The binder covers a largely hydrophobic patch on its target, a TfoX N-terminal domain-containing protein from Actinomycetota. Methionines and phenylalanines from the target's strands and loops make up much of this surface, with lysines and an arginine nearby. The binder is a helical miniprotein of 77 residues.

Target sequence: MKMPKPSEADKERFRALVPDDPRVEIKPMFGNLGAFVNGNMFMGLFGAQVGLKLDDAVRSEVMGFEGAGSFGPEERPMGGYVALPPALADDPRRAARLVDKALMHVAALPPKQKK

Starting binder sequence: NSIFDSMSLSEKIEYLFSKRPDFKEEFENFVRANGEEPDGSDEELEREFLRFVSEFFPGYSKDELKELLRKILESEQ

This is the structural model for those sequences.
């Protein structure tokens, strides 16, 4: 697997989708990005693809769209994630609702914070 | 590349950082955010780097990490 290289436009679109919430932190890794709440990642940028960590019901709904798929390295997709298909990624209101669902879903998990 | 294959994991990480100082900065910010400073030992570098990768890609073994580094570096060439 090659590590994808997001464009600056890809990064700008990702940042615009990340909620303006003081609990949320954006971290880079190998030029890609992740958004974290309480130390747990809920949203990622992997090249041009935005992935969301969603409960199983919401993730299944997203998987019903053409172009939806696994997120992360092809040989080891990230569990619980879905890569947003173009129809959802290009619809700001639907994308924002899904991002809010991912934030709520992951914010309910036990924190991963170093004391 | 056979030279790369002969490197230890810590050597592979340092080679990556020499090619991509921005990735080094990403890693150092992660280590400092966890309340630690890099101490320069090979074992600490390898352990902390695996933790860093695991923030984004959980479940990687040390051997899988070596292969990931190979693929990242091949994409730089």
């Amino acid at each position: 697997m090659k590590m994808p290289k997001p464009s600056e436009a890809d990064k700008e679109r990702f940042r615009a989708l990340v909620p303006d919430d003081p609990r949320v932190e954006i971290k880079p890794m190998f030029g890609n990005l992740g958004a974290f709440v309480n130390g747990n990642m809920f949203m990622g940028l992997f090249g041009a693809q935005v992935g969301l960590k969603l409960d199983d019901a919401v993730r299944s709904e997203v998987m019903g769209f053409e172009g939806a798929g696994s997120f992360g390295p092809e040989e080891r997709p990230m569990g619980g994630y879905v890569a947003l298909p173009p129809a959802l990624a290009d619809d700001p209101r639907r994308a924002a609702r899904l991002v809010d669902k991912a934030l709520m879903h992951v914010a309910a998990l036990p924190p991963k914070q170093k004391k | 590349n056979s030279i790369f294959d002969s490197m230890s994991l810590s050597e592979k990480i340092e080679y990556l950082f020499s090619k991509r100082p921005d990735f080094k900065e990403e890693f150092e910010n992660f280590v400092r955010a966890n309340g630690e400073e890099p101490d320069g030992s090979d074992e600490e570098l390898e352990r902390e780097f695996l933790r860093f990768v695991s923030e984004f890609f959980p479940g990687y073994s040390k051997d899988e990490l070596k292969e990931l580094l190979r693929k990242i570096l091949e994409s730089e060439q």

At the start, binder F23, F49, F52, V53 and I72 gather around target F30, while binder F56 and F57 lie against target M29 and its neighbours. Both chains have a phenylalanine at position 30, so watch which is meant; edits always refer to the binder. All structures and binding effects here come from computation rather than measurement.

## Candidate 1: F56->D

F56->D is predicted to fall far below the starting design. Binder F56, in helix 4, rests against target K27, M29, F36 and M41, whereas the aspartate variant has no reliable pose. A short, charged side chain probably cannot replace a ring on this greasy surface.

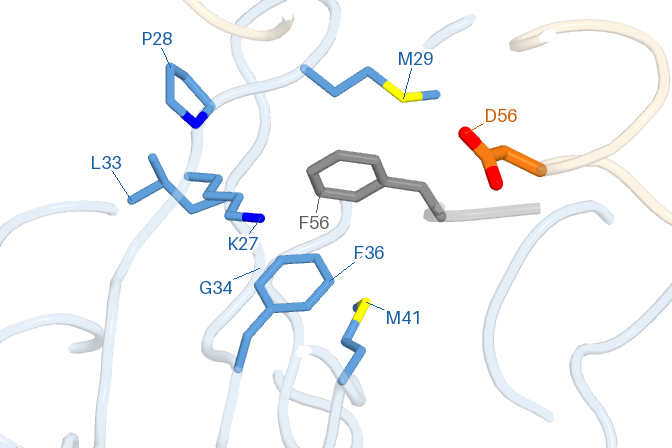
F56->D laid onto the earlier pose, with the old side chain gray, the new one orange and target residues, including K27, M29, F36 and M41, blue. Here and below, any dashes link polar atoms that lie close in one sampled model; a bond that most other predictions lack is treated as absent in the text.

## Candidate 2: F56->E

Following F56->E, the modelled complex is about as stable as the starting one. The binder sits differently, however, and the glutamate forms a salt bridge with target K5 in place of the ring's hydrophobic contacts. The tie therefore does not show that an acid suits the original site. The starting design stays.

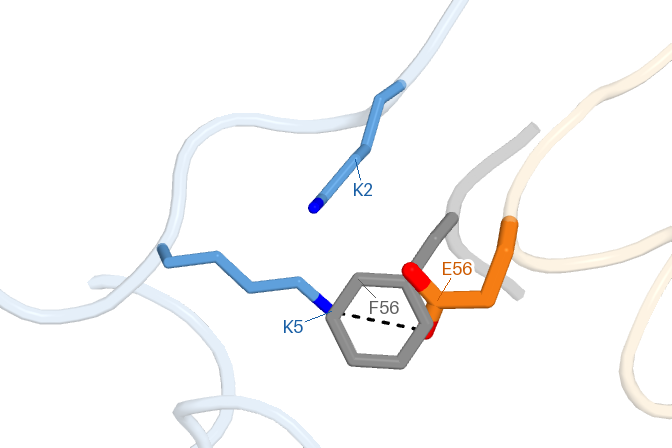
F56->E near target K2 and K5, with the old binder laid onto the new pose.

## Candidate 3: G35->Y and S75->W

With G35->Y and S75->W, the predicted binding outlook is strongly negative. Binder G35 lies in a loop with no steady target contact, and S75, in helix 5, touches target K2. The variant cannot be placed with confidence. Lost loop flexibility or crowding by tryptophan could each be responsible.

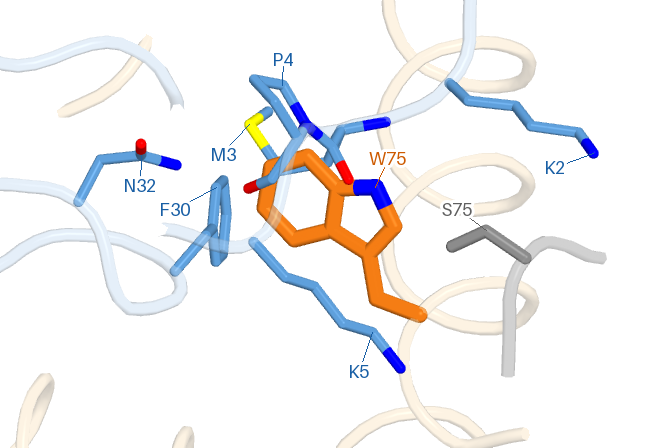
S75->W laid onto the earlier pose, near target K2, M3, P4 and K5.

## Candidate 4: E26->L

The E26->L variant is expected to bind far more weakly than the best design so far. Binder E26, in helix 3, lies against target P28 and M29 and hydrogen bonds to the backbone of target F30 and G31. Leucine's side chain cannot make those bonds, which may be why no dependable pose emerges.

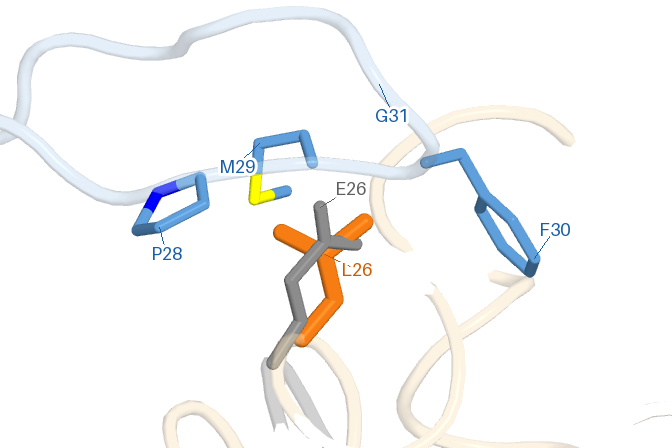
E26->L beside target P28, M29, F30 and G31.

## Candidate 5: F23->H

F23->H is predicted to underperform the best design so far by a wide margin. Binder F23, in helix 3, leans on target F30; with histidine, the binder's placement is uncertain. The smaller, more polar ring is probably a poor partner for that phenylalanine.

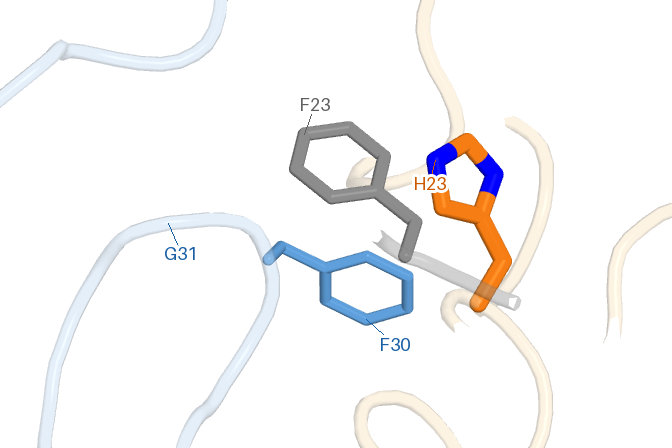
F23->H beside target F30 and G31.

## Candidate 6: E26->Q and F57->N

Following E26->Q and F57->N, the computed complex is far less stable, with no trustworthy pose. Glutamine removes the charge from a side chain that bonds to the target backbone. Asparagine replaces a ring in the loop after helix 4 that contacts target M3, M29, F46, P73 and M78. Either loss could matter.

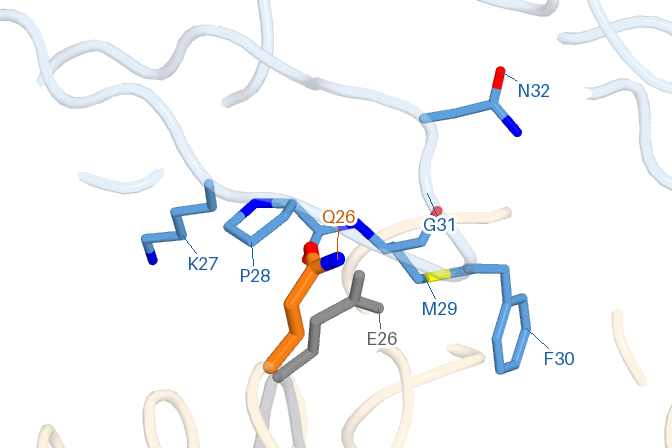
E26->Q laid onto the earlier pose, beside target K27 through N32.

## Candidate 7: K71->A

For K71->A, the predicted binding outlook is neutral. At this helix 5 position, alanine still touches target M1, so the long lysine seems dispensable. Elsewhere, binder Y60 gains a hydrogen bond to the backbone of target R76, while binder E26 loses its bond to target G31. The starting design remains the best so far.

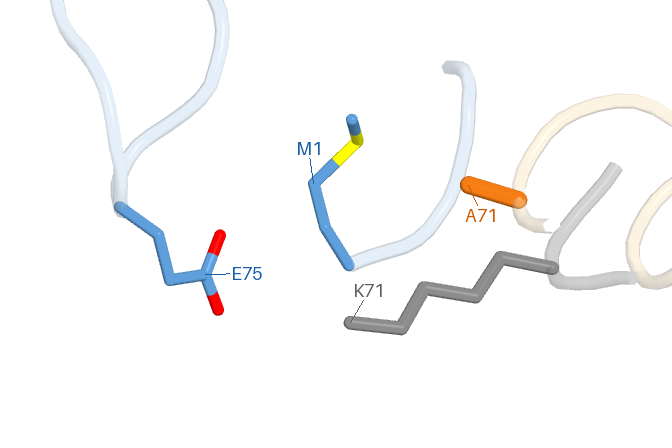
K71->A near target M1 and E75.

## Candidate 8: L68->W

The L68->W variant is expected to bind more strongly than the best design so far. Binder L68, in helix 5, touches only target M1, while tryptophan also reaches target M3 and F30. Binder E26 gains contact with target F30 as binder I72 loses it. Broader hydrophobic coverage may explain the gain in this setting, and W68 is carried forward.

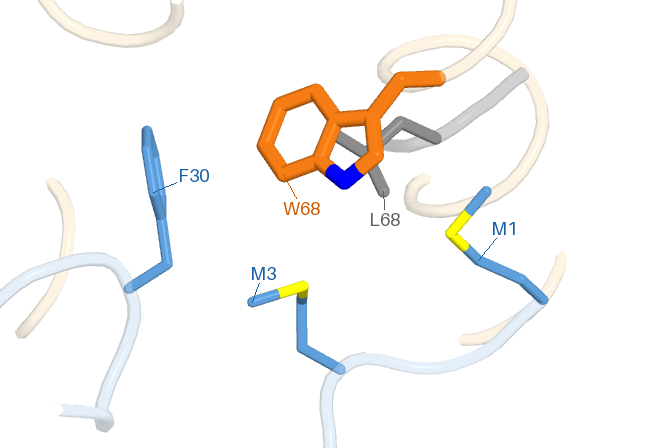
L68->W with target M1, M3 and F30.

## Candidate 9: V53->M

V53->M is predicted to roughly match the best design so far. Both side chains reach from helix 4 to target F30, so one hydrophobic contact replaces another. Binder W68 meanwhile exchanges target F30 for P73. The edit is not kept.

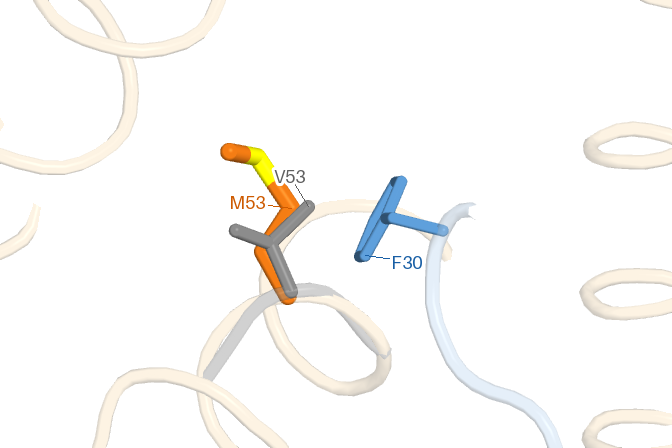
V53->M beside target F30.

## Candidate 10: F57->W

Following F57->W, the modelled complex is less stable. In the best design so far, binder F57 contacts target M3, P73 and M78, and tryptophan adds M29, F30 and F46. However, binder E26 and V53 stop packing against target F30, and binder E55 loses its salt bridge to target K27. The larger ring may win its contacts at its neighbours' expense.

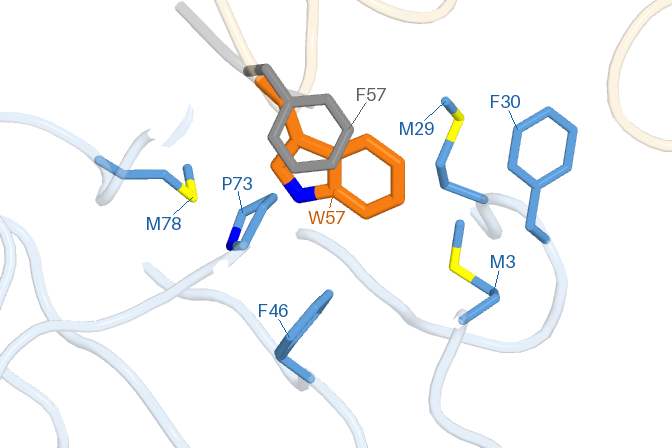
F57->W among target M3, M29, F30, F46, P73 and M78.

## Candidate 11: F23->Y and D39->E

With F23->Y and D39->E, the computed binding outlook is neutral. Tyrosine keeps the ring contact with target F30 and adds a hydrogen bond to its backbone, perhaps just repaying the cost of taking a hydroxyl out of water. Binder loop position 39 has no steady target contact with either acid. Neither edit is kept.

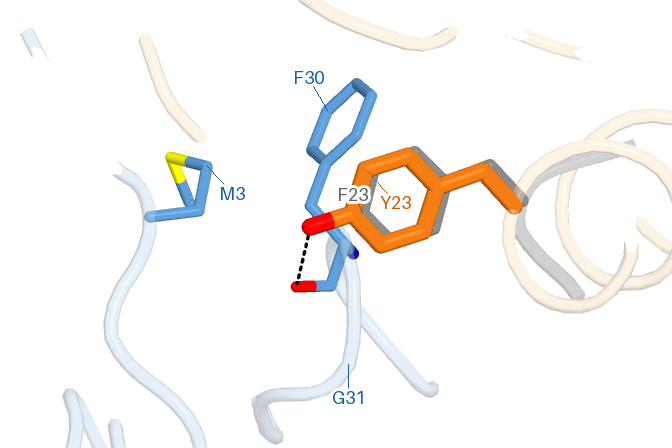
F23->Y near target M3, F30 and G31.

## Candidate 12: E55->M

The E55->M variant is expected to bind far more weakly than the best design so far. There, binder E55 in helix 4 forms salt bridges with target K27 and K112. Uncharged methionine cannot pair with these lysines, a plausible reason that the variant finds no convincing pose.

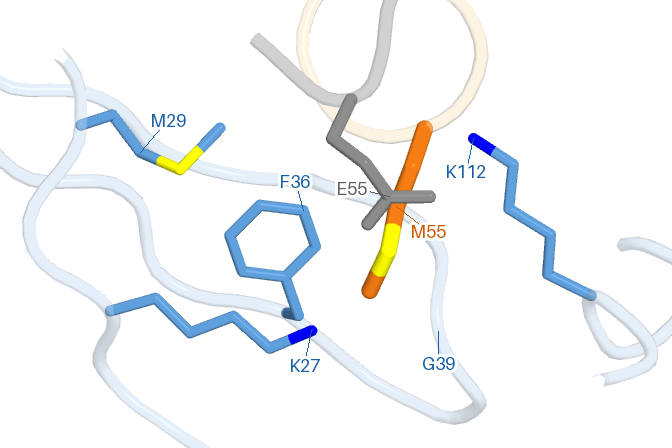
E55->M laid onto the earlier pose, near target K27, F36 and K112.

## Candidate 13: F30->D and V53->M

Together, F30->D and V53->M are predicted to outperform the best design so far. Binder F30, in helix 3, has no steady target contact, but aspartate there forms a salt bridge with target K27. Binder M53 touches target F30, as valine does. Since V53->M alone is neutral on the same design, the new charge pair probably supplies the gain, though it may need the methionine alongside. Both edits are carried forward.

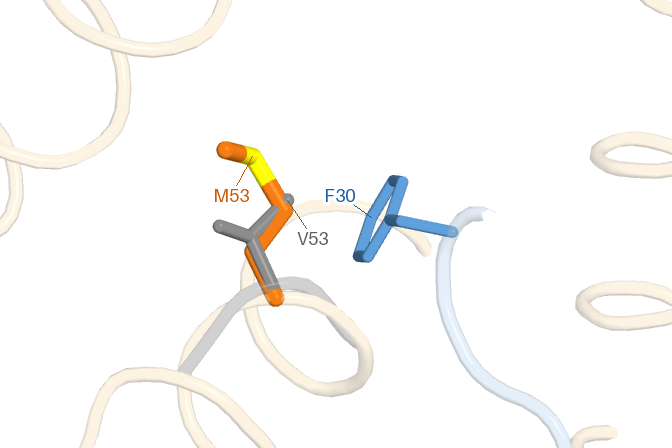
V53->M next to target F30.

## Candidate 14: F23->W

Following F23->W, the computed complex is about equally stable. Tryptophan keeps the contact with target F30 and extends to target M3, while binder E64 loses its packing against target R76. The position appears to accept a larger aromatic ring without profiting from it, and F23 stays.

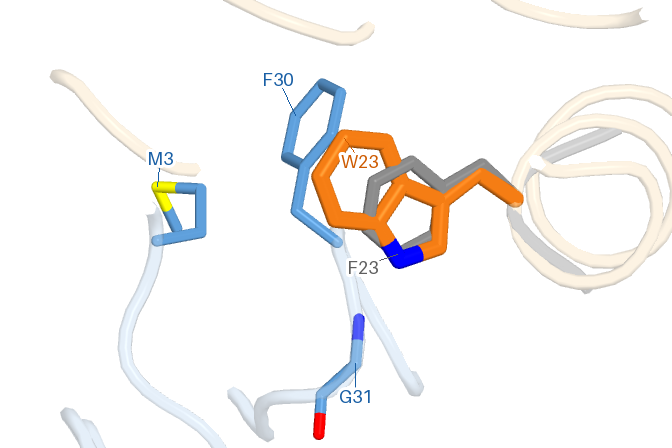
F23->W near target M3, F30 and G31.

## Candidate 15: N34->Y

For N34->Y, the predicted binding outlook is negative. Binder N34, in helix 3, only grazes target K114 and K115, whereas tyrosine settles against K114. Binder W68 regains target F30, but binder F56 loses target N32 and binder P58 loses target M78. Contact with the target's tail may be poor compensation for those losses.

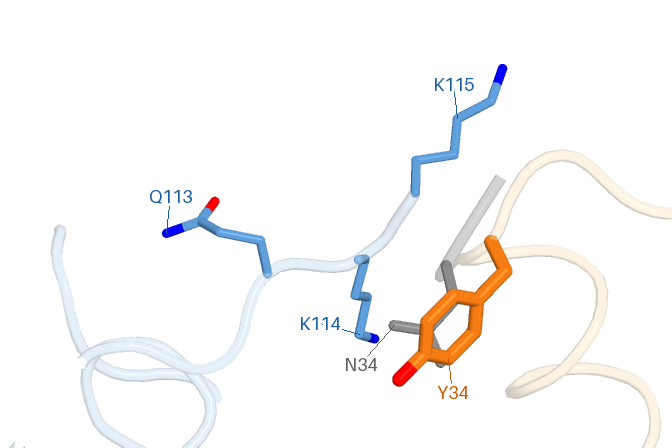
N34->Y beside target Q113, K114 and K115.

## Candidate 16: W68->L

The W68->L variant is expected to bind far more strongly than the best design so far. Tryptophan contacts target M1, M3 and P73, and the restored leucine keeps only M1. Binder F23, however, now reaches target M3, and binder F56 gains target F30 and L33.

This reverses the preference seen in candidate 8. With binder D30 and M53 present, the smaller side chain may let other residues seat better, although the contacts do not fully explain the reversal. L68 is carried forward.

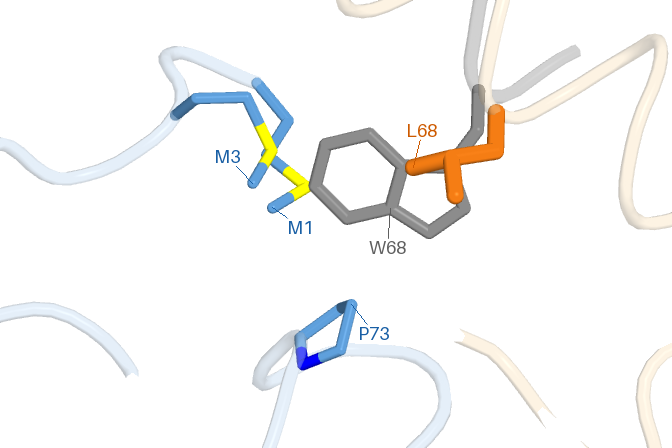
W68->L with target M1, M3 and P73.

## Candidate 17: F56->W and F57->Y

F56->W with F57->Y is predicted to fall far short of the best design so far. Binder position 56 gives up target F30, N32 and F46 while picking up G34 and F36. Binder position 57 keeps target P73 and M78 but loses M3 and F30. Both rings thus leave target F30, which may explain the drop, but neither edit can be singled out.

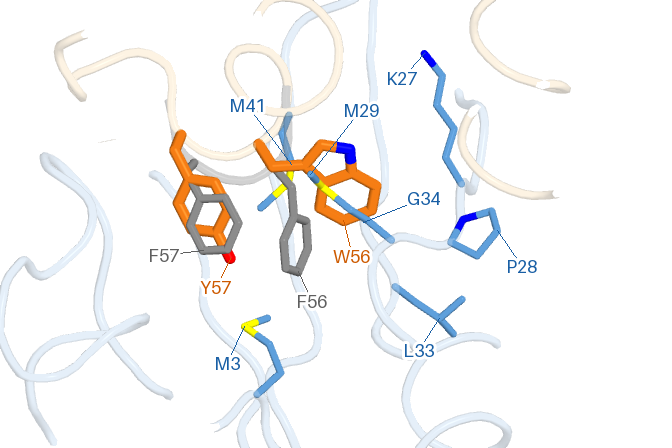
F56->W and F57->Y among target M3, M29, L33, G34 and M41.

## Candidate 18: Y60->W and E64->R

Following Y60->W and E64->R, the modelled complex is far less stable and has no reliable pose. Binder Y60, in a loop, lies against target R76 and hydrogen bonds to its backbone, while binder E64, in helix 5, forms a salt bridge with it. Reversing that charge probably repels the target arginine, and tryptophan lacks tyrosine's hydroxyl. Their separate effects are unknown.

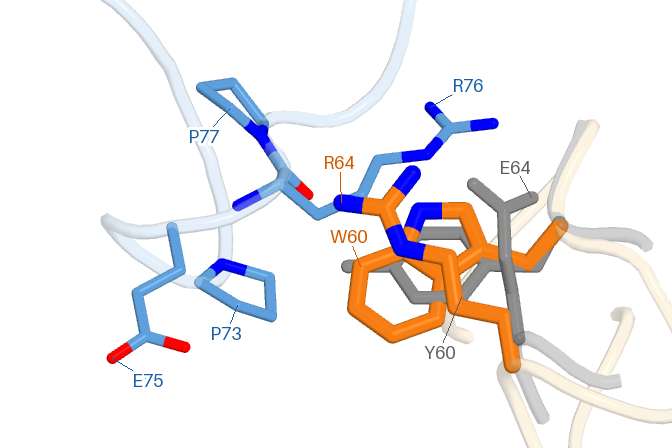
Y60->W and E64->R laid onto the earlier pose, near target P73, E75, R76 and P77.

## Candidate 19: F23->Y

For F23->Y alone, the predicted binding outlook is neutral. Tyrosine holds on to target F30 but loses M3, and binder F56 slips away from target F30. As in candidate 11, the hydroxyl seems to offer no net advantage, and F23 stays.

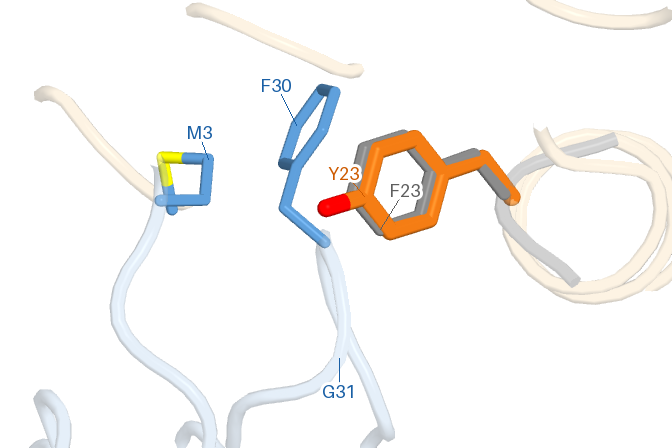
F23->Y beside target M3, F30 and G31.

## What this target wants from a binder

Candidate 16 is the best design overall, with predicted binding far better than the start. It differs from the start only by F30->D and V53->M.

Final binder sequence: NSIFDSMSLSEKIEYLFSKRPDFKEEFENDVRANGEEPDGSDEELEREFLRFMSEFFPGYSKDELKELLRKILESEQ

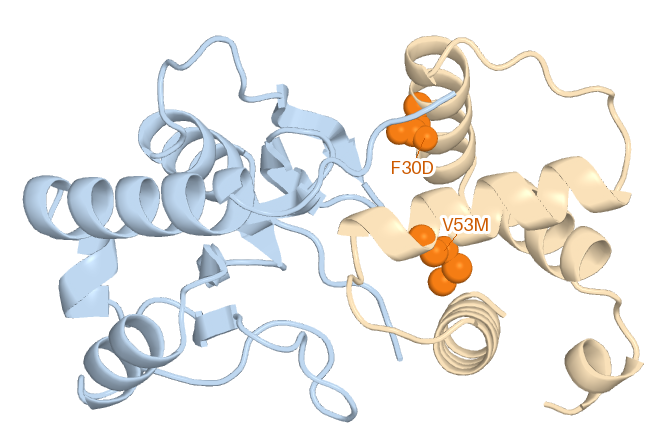
The whole final complex, with the target pale blue, the binder pale orange and the changed binder side chains, D30 and M53, as orange spheres.

The predictions favor a hydrophobic centre, with binder F23, F49, F52, M53, F56 and F57 surrounding target F30. Binder position 23 accepts phenylalanine, tyrosine or tryptophan, but histidine fares badly. Phenylalanine is the favored choice at binder positions 56 and 57: variants with larger rings rank lower, as do those with small polar residues, and glutamate at 56 ties only in a different pose.

Around that centre, the predictions favor acids matched to specific partners. Binder E26 bonds to the backbone of target F30 and G31, binder D30 and E55 pair with target K27, and binder E64 joins Y60 in holding target R76. Replacing binder E26 or E55 with a hydrophobic residue is strongly disfavored, as is the combined edit of binder Y60 and E64.

The predictions also argue against adding bulk merely to touch more of the target, as with tyrosine at binder position 34. At binder position 68, tryptophan is preferred in the starting design but leucine once D30 and M53 are present, so an accepted edit is worth testing again after the rest of the interface changes.